Engineer: The site offers a helix with exposed nonpolar side chains, and beside it a strand with backbone groups available for hydrogen bonding. How does one binder satisfy both kinds of chemistry? The target is the energy transducer TonB from Erythrobacter sp. EC-HK427, and the binder is a nanobody.

Target sequence: MASPLDTQSLATRIIGSYPSQAMRAGQEGTVGVQVTISTTGSVTRCVVTSSSGYPILDAAACDVMERHAVFAPARNRAGDPVEGLFSTSVTYALD

Starting nanobody: EVQLVESGGGLVQPGGSLRLSCAASGYTISSYAMGWYRQAPGKGREFVAAISNSGSSIYADSVKGRFTISRDNSKNTVYLQMNSLRAEDTAVYYCAALRYSDSSKFYWGQGTQVTVSS

Computed backbone of the complex, before any changes:
Amino acid sequence: MASPLDTQSLATRIIGSYPSQAMRAGQEGTVGVQVTISTTGSVTRCVVTSSSGYPILDAAACDVMERHAVFAPARNRAGDPVEGLFSTSVTYALD
Amino acid sequence: EVQLVESGGGLVQPGGSLRLSCAASGYTISSYAMGWYRQAPGKGREFVAAISNSGSSIYADSVKGRFTISRDNSKNTVYLQMNSLRAEDTAVYYCAALRYSDSSKFYWGQGTQVTVSS
């Protein structure tokens, strides 16, 4: 199965992903996403599986995953890289 | 629970410098990405800079070359060195923390005021 790499770098990109317009409007929520990971470990598709209720937050979560997330690809029984899926979420909250 | 406390804000003339600090308590920041946002009067909070556990950093275009984010894990503190300050840098500056996980969550400080005025 695919597993995330360089999660510290991804975390810095997630910090930068909270849209200013959403913060001004007080919009918060958790975005559930499922990403498709290529045989080289890059994200080729992102689908929102659980909406935050705000399209701007949903889009931000998928955009950050598509642009910046890197994975160890899934492997078959012979050890060859294959396309895989990975599910995660981002919680946009203001204190 | 993560608690973040900013300090180092104040009044400074254009062209001046300030160094902001963000001290974390309740655990170590070594597993967290750390960052700074700012909110100017009448505007939304906007991204300024972030730094990974390994020390790599990213910056908003408006501050590149003038601001430097750094971290000192032994002091559980992240810093923002602000040089060549301009009136448009006037804002409340907020520290942010996030650890990647299955449900990544933002943690915020209370903010520190920076005012750039002659």

Analyst: We can follow it swap by swap, comparing each variant with the running best. All structures and outcomes here are computed, not measured. Numbering is sequential along each chain rather than by an antibody scheme.

Engineer: What does Ser103 to His do in the binder's CDR3 loop?

Analyst: Predicted affinity is higher, and this becomes the running best. Serine only grazes the target's Ser89 and Thr91, whereas the longer histidine hydrogen-bonds to Ser89. The binder's Asp102 also gains a backbone hydrogen bond with target Thr88, so the loop seems better fastened to the strand.

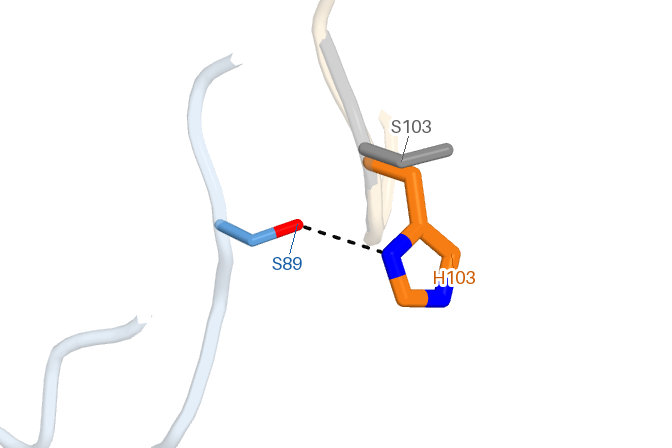
Ser103 to His beside Ser89, with the old side chain gray, the new one orange and target residues blue. These views use one predicted model apiece and draw its polar contacts as dashes; the description keeps to bonds found in a majority of the models.

Engineer: And next door, Ser104 to Leu?

Analyst: The modelled interface deteriorates sharply. Leucine keeps serine's backbone pairing with target Ser89 and Thr91 and adds contact with Ile14 and Val90. But the binder's Tyr100 loses target Leu10 and Ile14, which suggests that the added bulk crowds a neighbour.

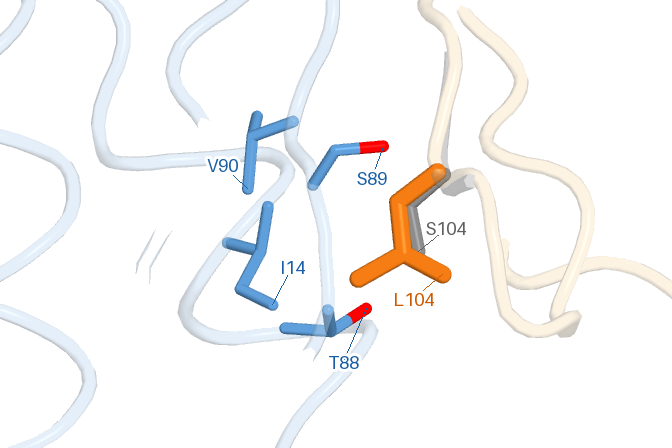
Ser104 to Leu with target Ile14, Thr88, Ser89 and Val90.

Engineer: What about Phe106 to Tyr, further along CDR3?

Analyst: It is predicted to be strongly deleterious. Phenylalanine nestles among target Ile14, Ile15, Tyr18 and Tyr92. Tyrosine hydrogen-bonds to the backbone of Ile14 and Ile15, but the residue loses its backbone pairing with Thr91, and the binder's Ser101 and Asp102 lose bonds to the strand. Accommodating the hydroxyl probably shifts the loop.

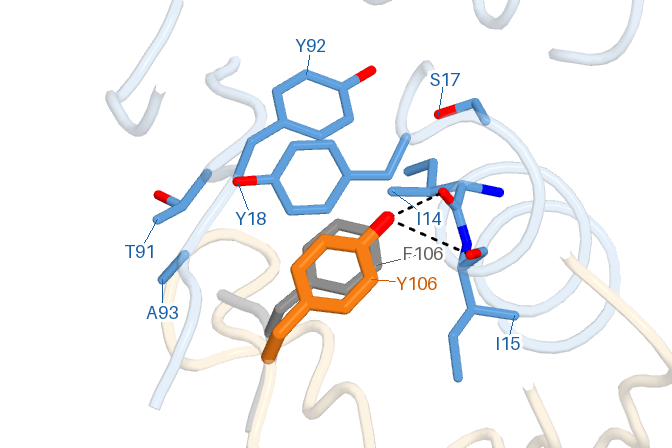
Phe106 to Tyr with target Ile14, Ile15, Tyr18, Thr91 and Tyr92.

Engineer: In CDR2, how does Asn53 to Arg fare?

Analyst: Predicted affinity is lower. Both side chains rest against target Gln8, so the contacts do not explain the drop.

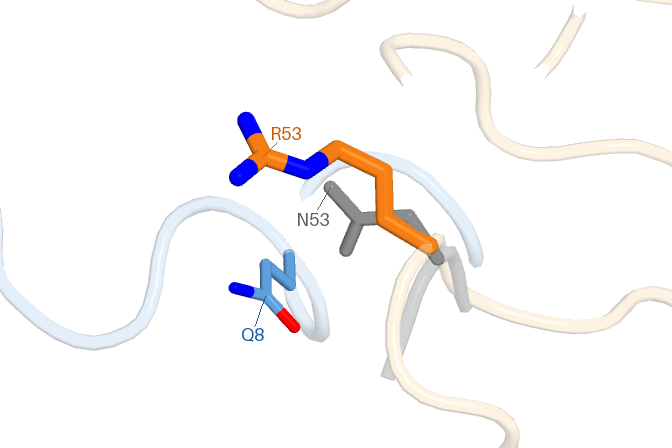
Asn53 to Arg beside target Gln8.

Engineer: And Ser52 to Thr, in the same loop?

Analyst: The modelled interface improves, and the swap is carried forward. Threonine lies against target Gln8 as serine does, while the binder's Ser31 and Asn53 gain backbone hydrogen bonds with Gln8, and its Phe47 gains contact with target Ile15. The branched side chain may steady the loop against the helix.

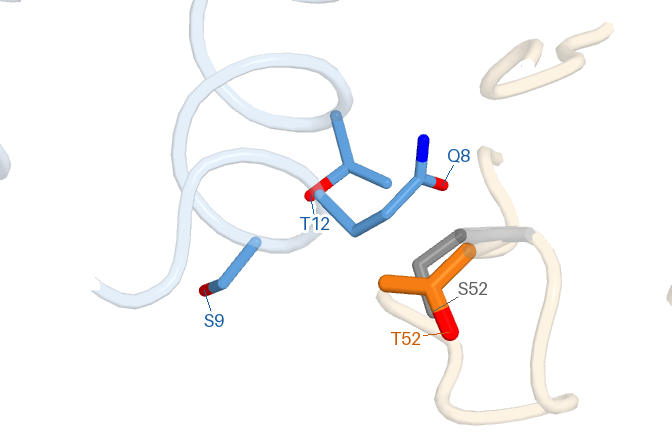
Ser52 to Thr with target Gln8, Ser9 and Thr12.

Engineer: Moving to CDR1, what comes of Tyr32 to Met?

Analyst: It is predicted to be neutral, so tyrosine stays. Ring and flexible chain alike only brush target Gln8.

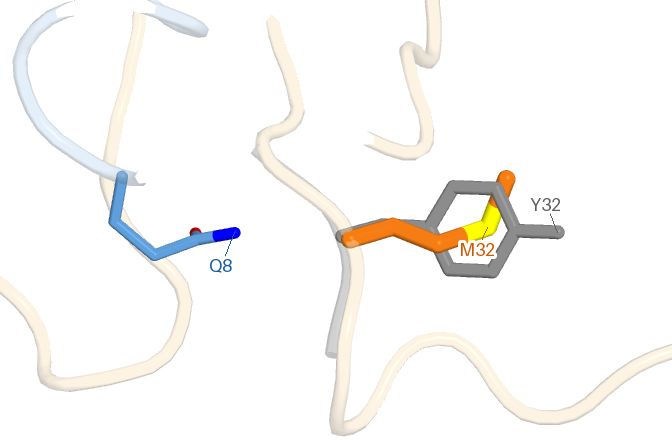
Tyr32 to Met near target Gln8.

Engineer: Ser31 to Asp adds a negative charge there. Does it matter?

Analyst: Predicted affinity is about the same, and serine is kept. The hydrogen bond with target Gln8 persists, presumably because it involves backbone and asks little of this side chain.

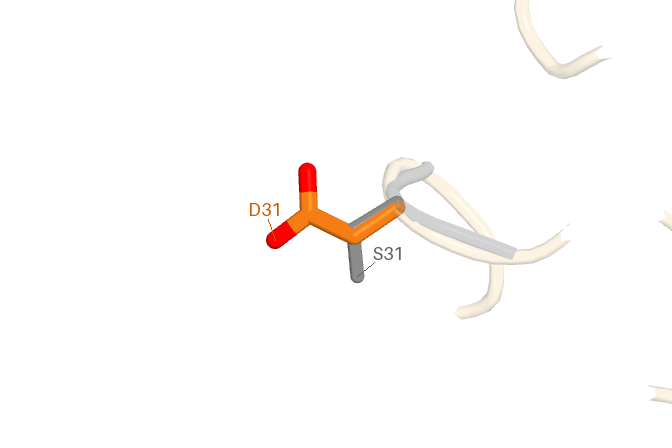
Ser31 to Asp, with no target residue close enough to be drawn.

Engineer: Back in CDR3, what about Tyr100 to Phe?

Analyst: This swap is predicted to be beneficial and joins the running best. The ring keeps target Pro4, Thr7, Leu10 and Ile14, and now also meets Phe86. Shedding the hydroxyl plausibly lets it settle into this largely nonpolar patch between helix and strand.

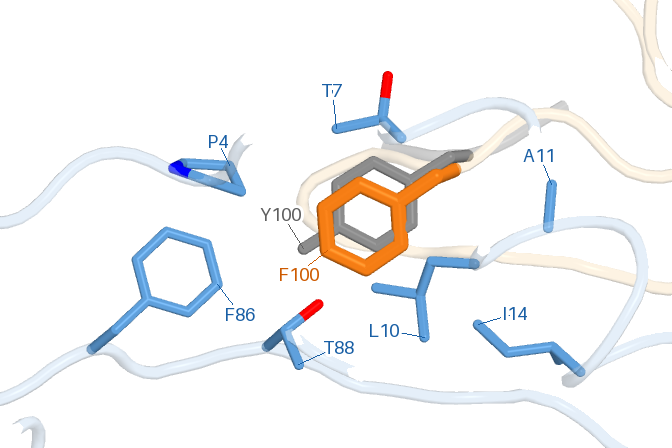
Tyr100 to Phe with target Pro4, Thr7, Leu10, Ile14 and Phe86.

Engineer: And Leu98 to Gly, earlier in that loop?

Analyst: Predicted affinity is far lower. Leucine covers Ala11, Ile14 and Ile15 on the target helix, while glycine hardly reaches Ala11 and Ile15. The binder's Phe47 also loses Ile15. New contacts elsewhere apparently cannot make up for the lost hydrophobic packing.

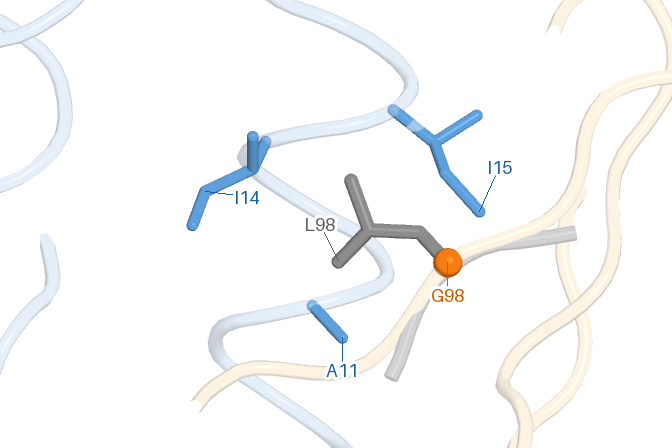
Leu98 to Gly with target Ala11, Ile14 and Ile15.

Engineer: What happens with Ser104 to Tyr?

Analyst: The modelled interface deteriorates badly. The backbone pairing survives, and the ring reaches target Ile14, Thr88 and Val90. However, the binder's Phe100 trades target Pro4 and Leu10 for Gln8 and Ala11, as though pushed out of its seat.

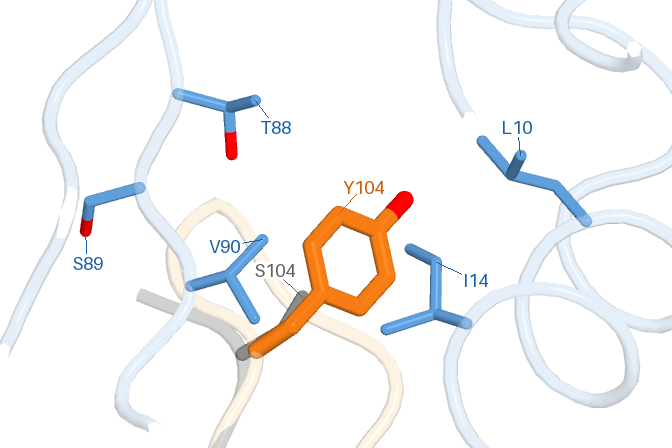
Ser104 to Tyr with target Leu10, Ile14, Thr88 and Val90.

Engineer: And Ser104 to Trp?

Analyst: That too is predicted to be strongly deleterious. Tryptophan contacts target Leu10, Ala11, Ile14 and Val90 and hydrogen-bonds to Thr88, but the binder's Phe100 loses Leu10 and Ile14. The rings appear to compete for the same surface.

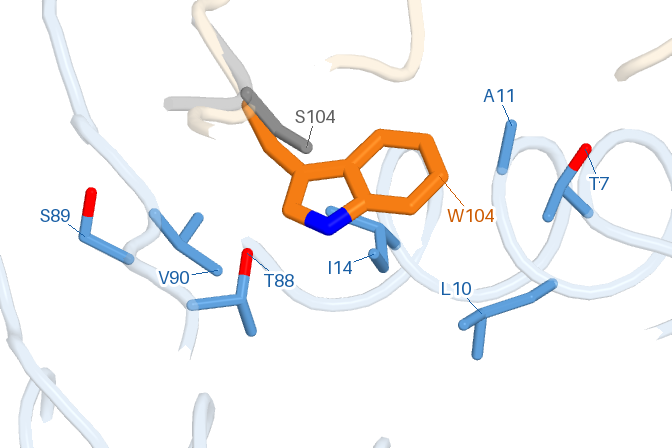
Ser104 to Trp with target Leu10, Ala11, Ile14, Thr88 and Val90.

Engineer: How about Ile58 to His in CDR2?

Analyst: The modelled interface is essentially unchanged, and isoleucine remains. Either residue leans on target Thr12 and Arg13, a polar stretch of helix that seems to accept both kinds of side chain.

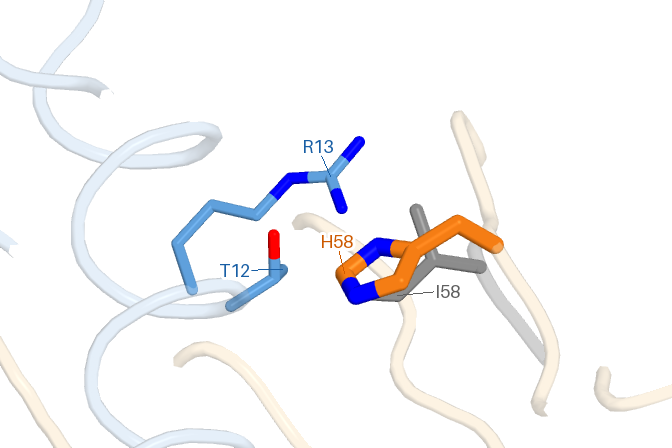
Ile58 to His with target Thr12 and Arg13.

Engineer: What does Phe100 to Leu do?

Analyst: Predicted affinity is much lower. Leucine retains target Pro4, Thr7 and Leu10 but loses Ile14 and Phe86. Being nonpolar is apparently not enough, and spanning the patch seems to take a broad aromatic ring.

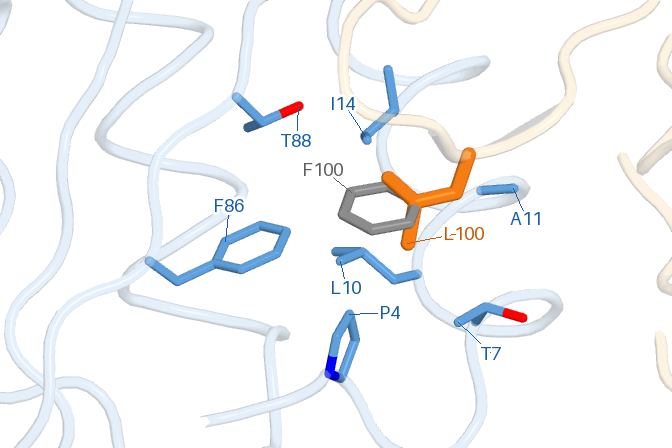
Phe100 to Leu with target Pro4, Thr7, Leu10, Ile14 and Phe86.

Engineer: And Ser104 to Lys, a flexible, charged side chain?

Analyst: The modelled interface deteriorates severely. Lysine reaches target Ile14, Thr88 and Val90 and hydrogen-bonds to Thr88, yet backbone pairing with Ser89 is lost, and the binder's Phe100 parts from Ile14. Every larger residue tried here costs binder position 100 some contact, which points to size as the problem.

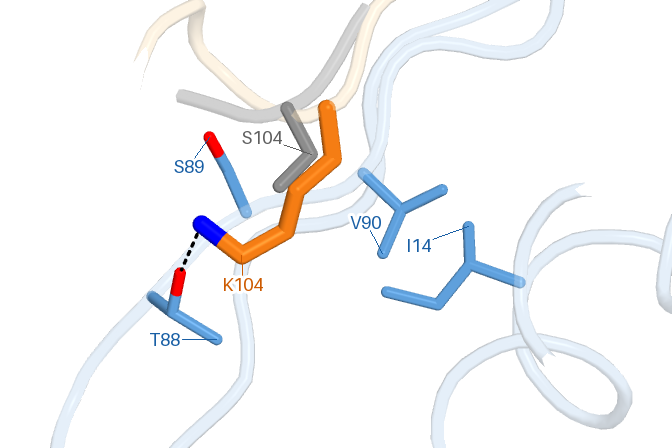
Ser104 to Lys with target Ile14, Thr88, Ser89 and Val90.

Engineer: What about Ser101 to Gly, also in CDR3?

Analyst: It is predicted to be neutral, leaving serine in place. The backbone hydrogen bond with target Thr88 survives without a side chain.

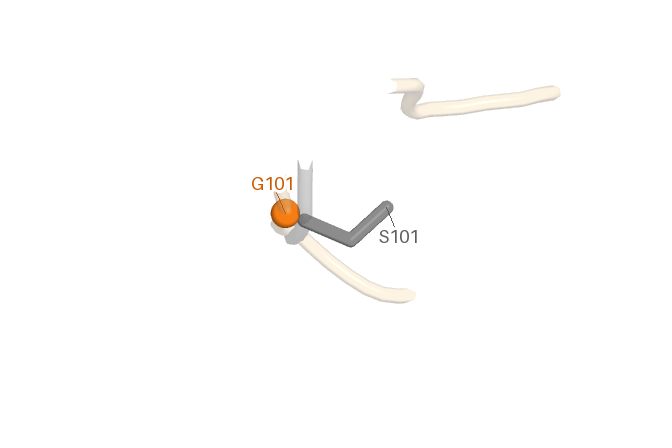
Ser101 to Gly, with no target residue near enough to be drawn.

Engineer: And Lys105 to Arg, along the same loop?

Analyst: Predicted affinity holds roughly level, so lysine stays. Both long, positive side chains lie against target Thr91, and arginine finds no new partner.

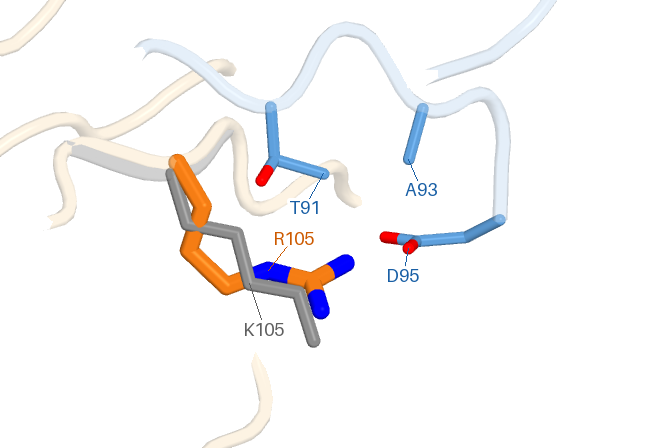
Lys105 to Arg with target Thr91, Ala93 and Asp95.

Engineer: Returning to CDR1, how does Tyr32 to Phe fare?

Analyst: The modelled interface is about as before, and the swap is not kept. With or without its hydroxyl, the ring only skims target Gln8, which fits the indifference to methionine.

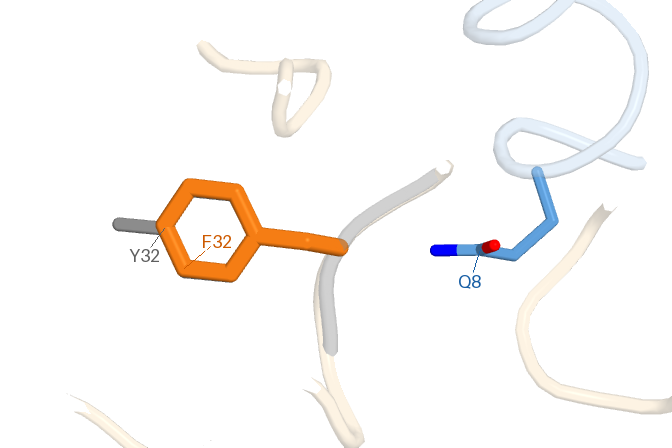
Tyr32 to Phe near target Gln8.

Engineer: What follows from Phe106 to Gln?

Analyst: It is predicted to be deleterious. Glutamine keeps target Ile15 but gives up Ile14, Tyr18, Tyr92 and the backbone pairing with Thr91. Like tyrosine, it brings a polar group into a pocket that seems to prefer a plain hydrophobic ring.

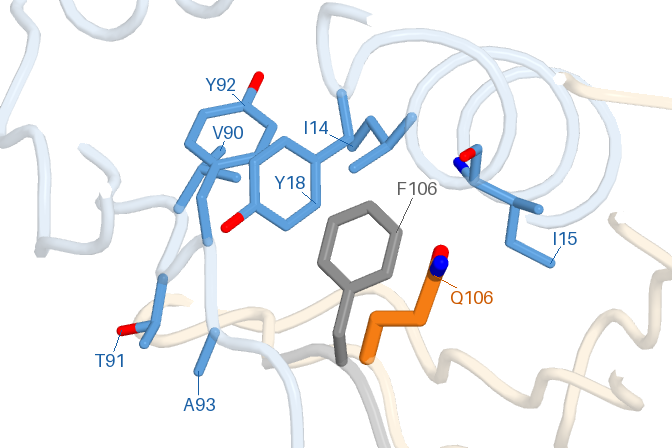
Phe106 to Gln with target Ile14, Ile15, Tyr18, Thr91 and Tyr92.

Engineer: And Asn53 to Leu in CDR2?

Analyst: Predicted affinity is little changed, so asparagine remains. Leucine preserves both the side-chain contact and the backbone hydrogen bond with target Gln8. The amide therefore looks dispensable, and arginine's penalty may reflect its length or charge.

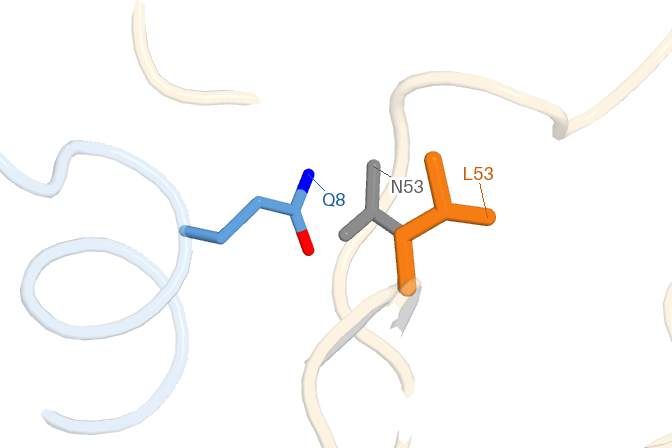
Asn53 to Leu beside target Gln8.

Engineer: Which design comes out best overall?

Analyst: The one combining Ser52 to Thr, Tyr100 to Phe and Ser103 to His. Its predicted affinity is far higher than that of the starting nanobody, and its interface is modelled with confidence.

Final nanobody: EVQLVESGGGLVQPGGSLRLSCAASGYTISSYAMGWYRQAPGKGREFVAAITNSGSSIYADSVKGRFTISRDNSKNTVYLQMNSLRAEDTAVYYCAALRFSDHSKFYWGQGTQVTVSS

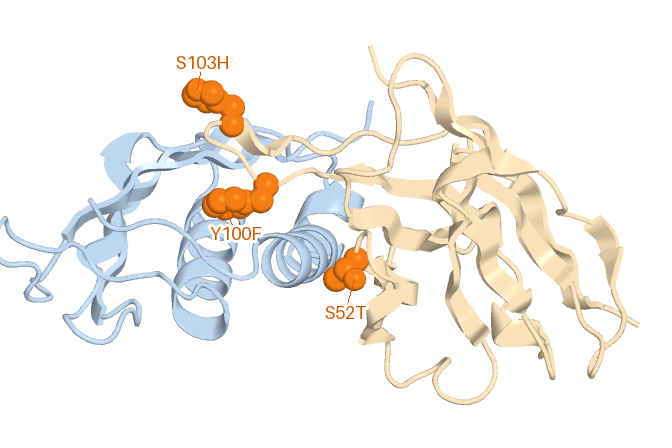
The whole final complex, with the target pale blue, the binder pale orange and the side chains that differ from the start as orange spheres.

Engineer: So what does this target want from a binder?

Analyst: The predictions favor nonpolar cover over the target helix around Leu10, Ile14, Ile15 and Tyr18, supplied by the binder's Leu98, Phe100 and Phe106. Framework residues Tyr37, Arg45, Phe47 and Trp108 extend the interface across target Ile15 and Met23, though no swap tests them.

Along the target strand from Thr88 to Thr91, they favor backbone hydrogen bonds from CDR3, with a hydrogen-bonding histidine at binder position 103 and a small serine at 104. Threonine is preferred at binder position 52, beside target Gln8, while binder positions 31, 32, 58, 101 and 105 tolerate the swaps tried.

In the binder, the predictions argue against bulk at 104, polar groups on the side chains at 100 and 106, smaller residues at 98 and 100, and arginine at 53. A new contact seems worth having only if the existing packing and strand pairing survive it.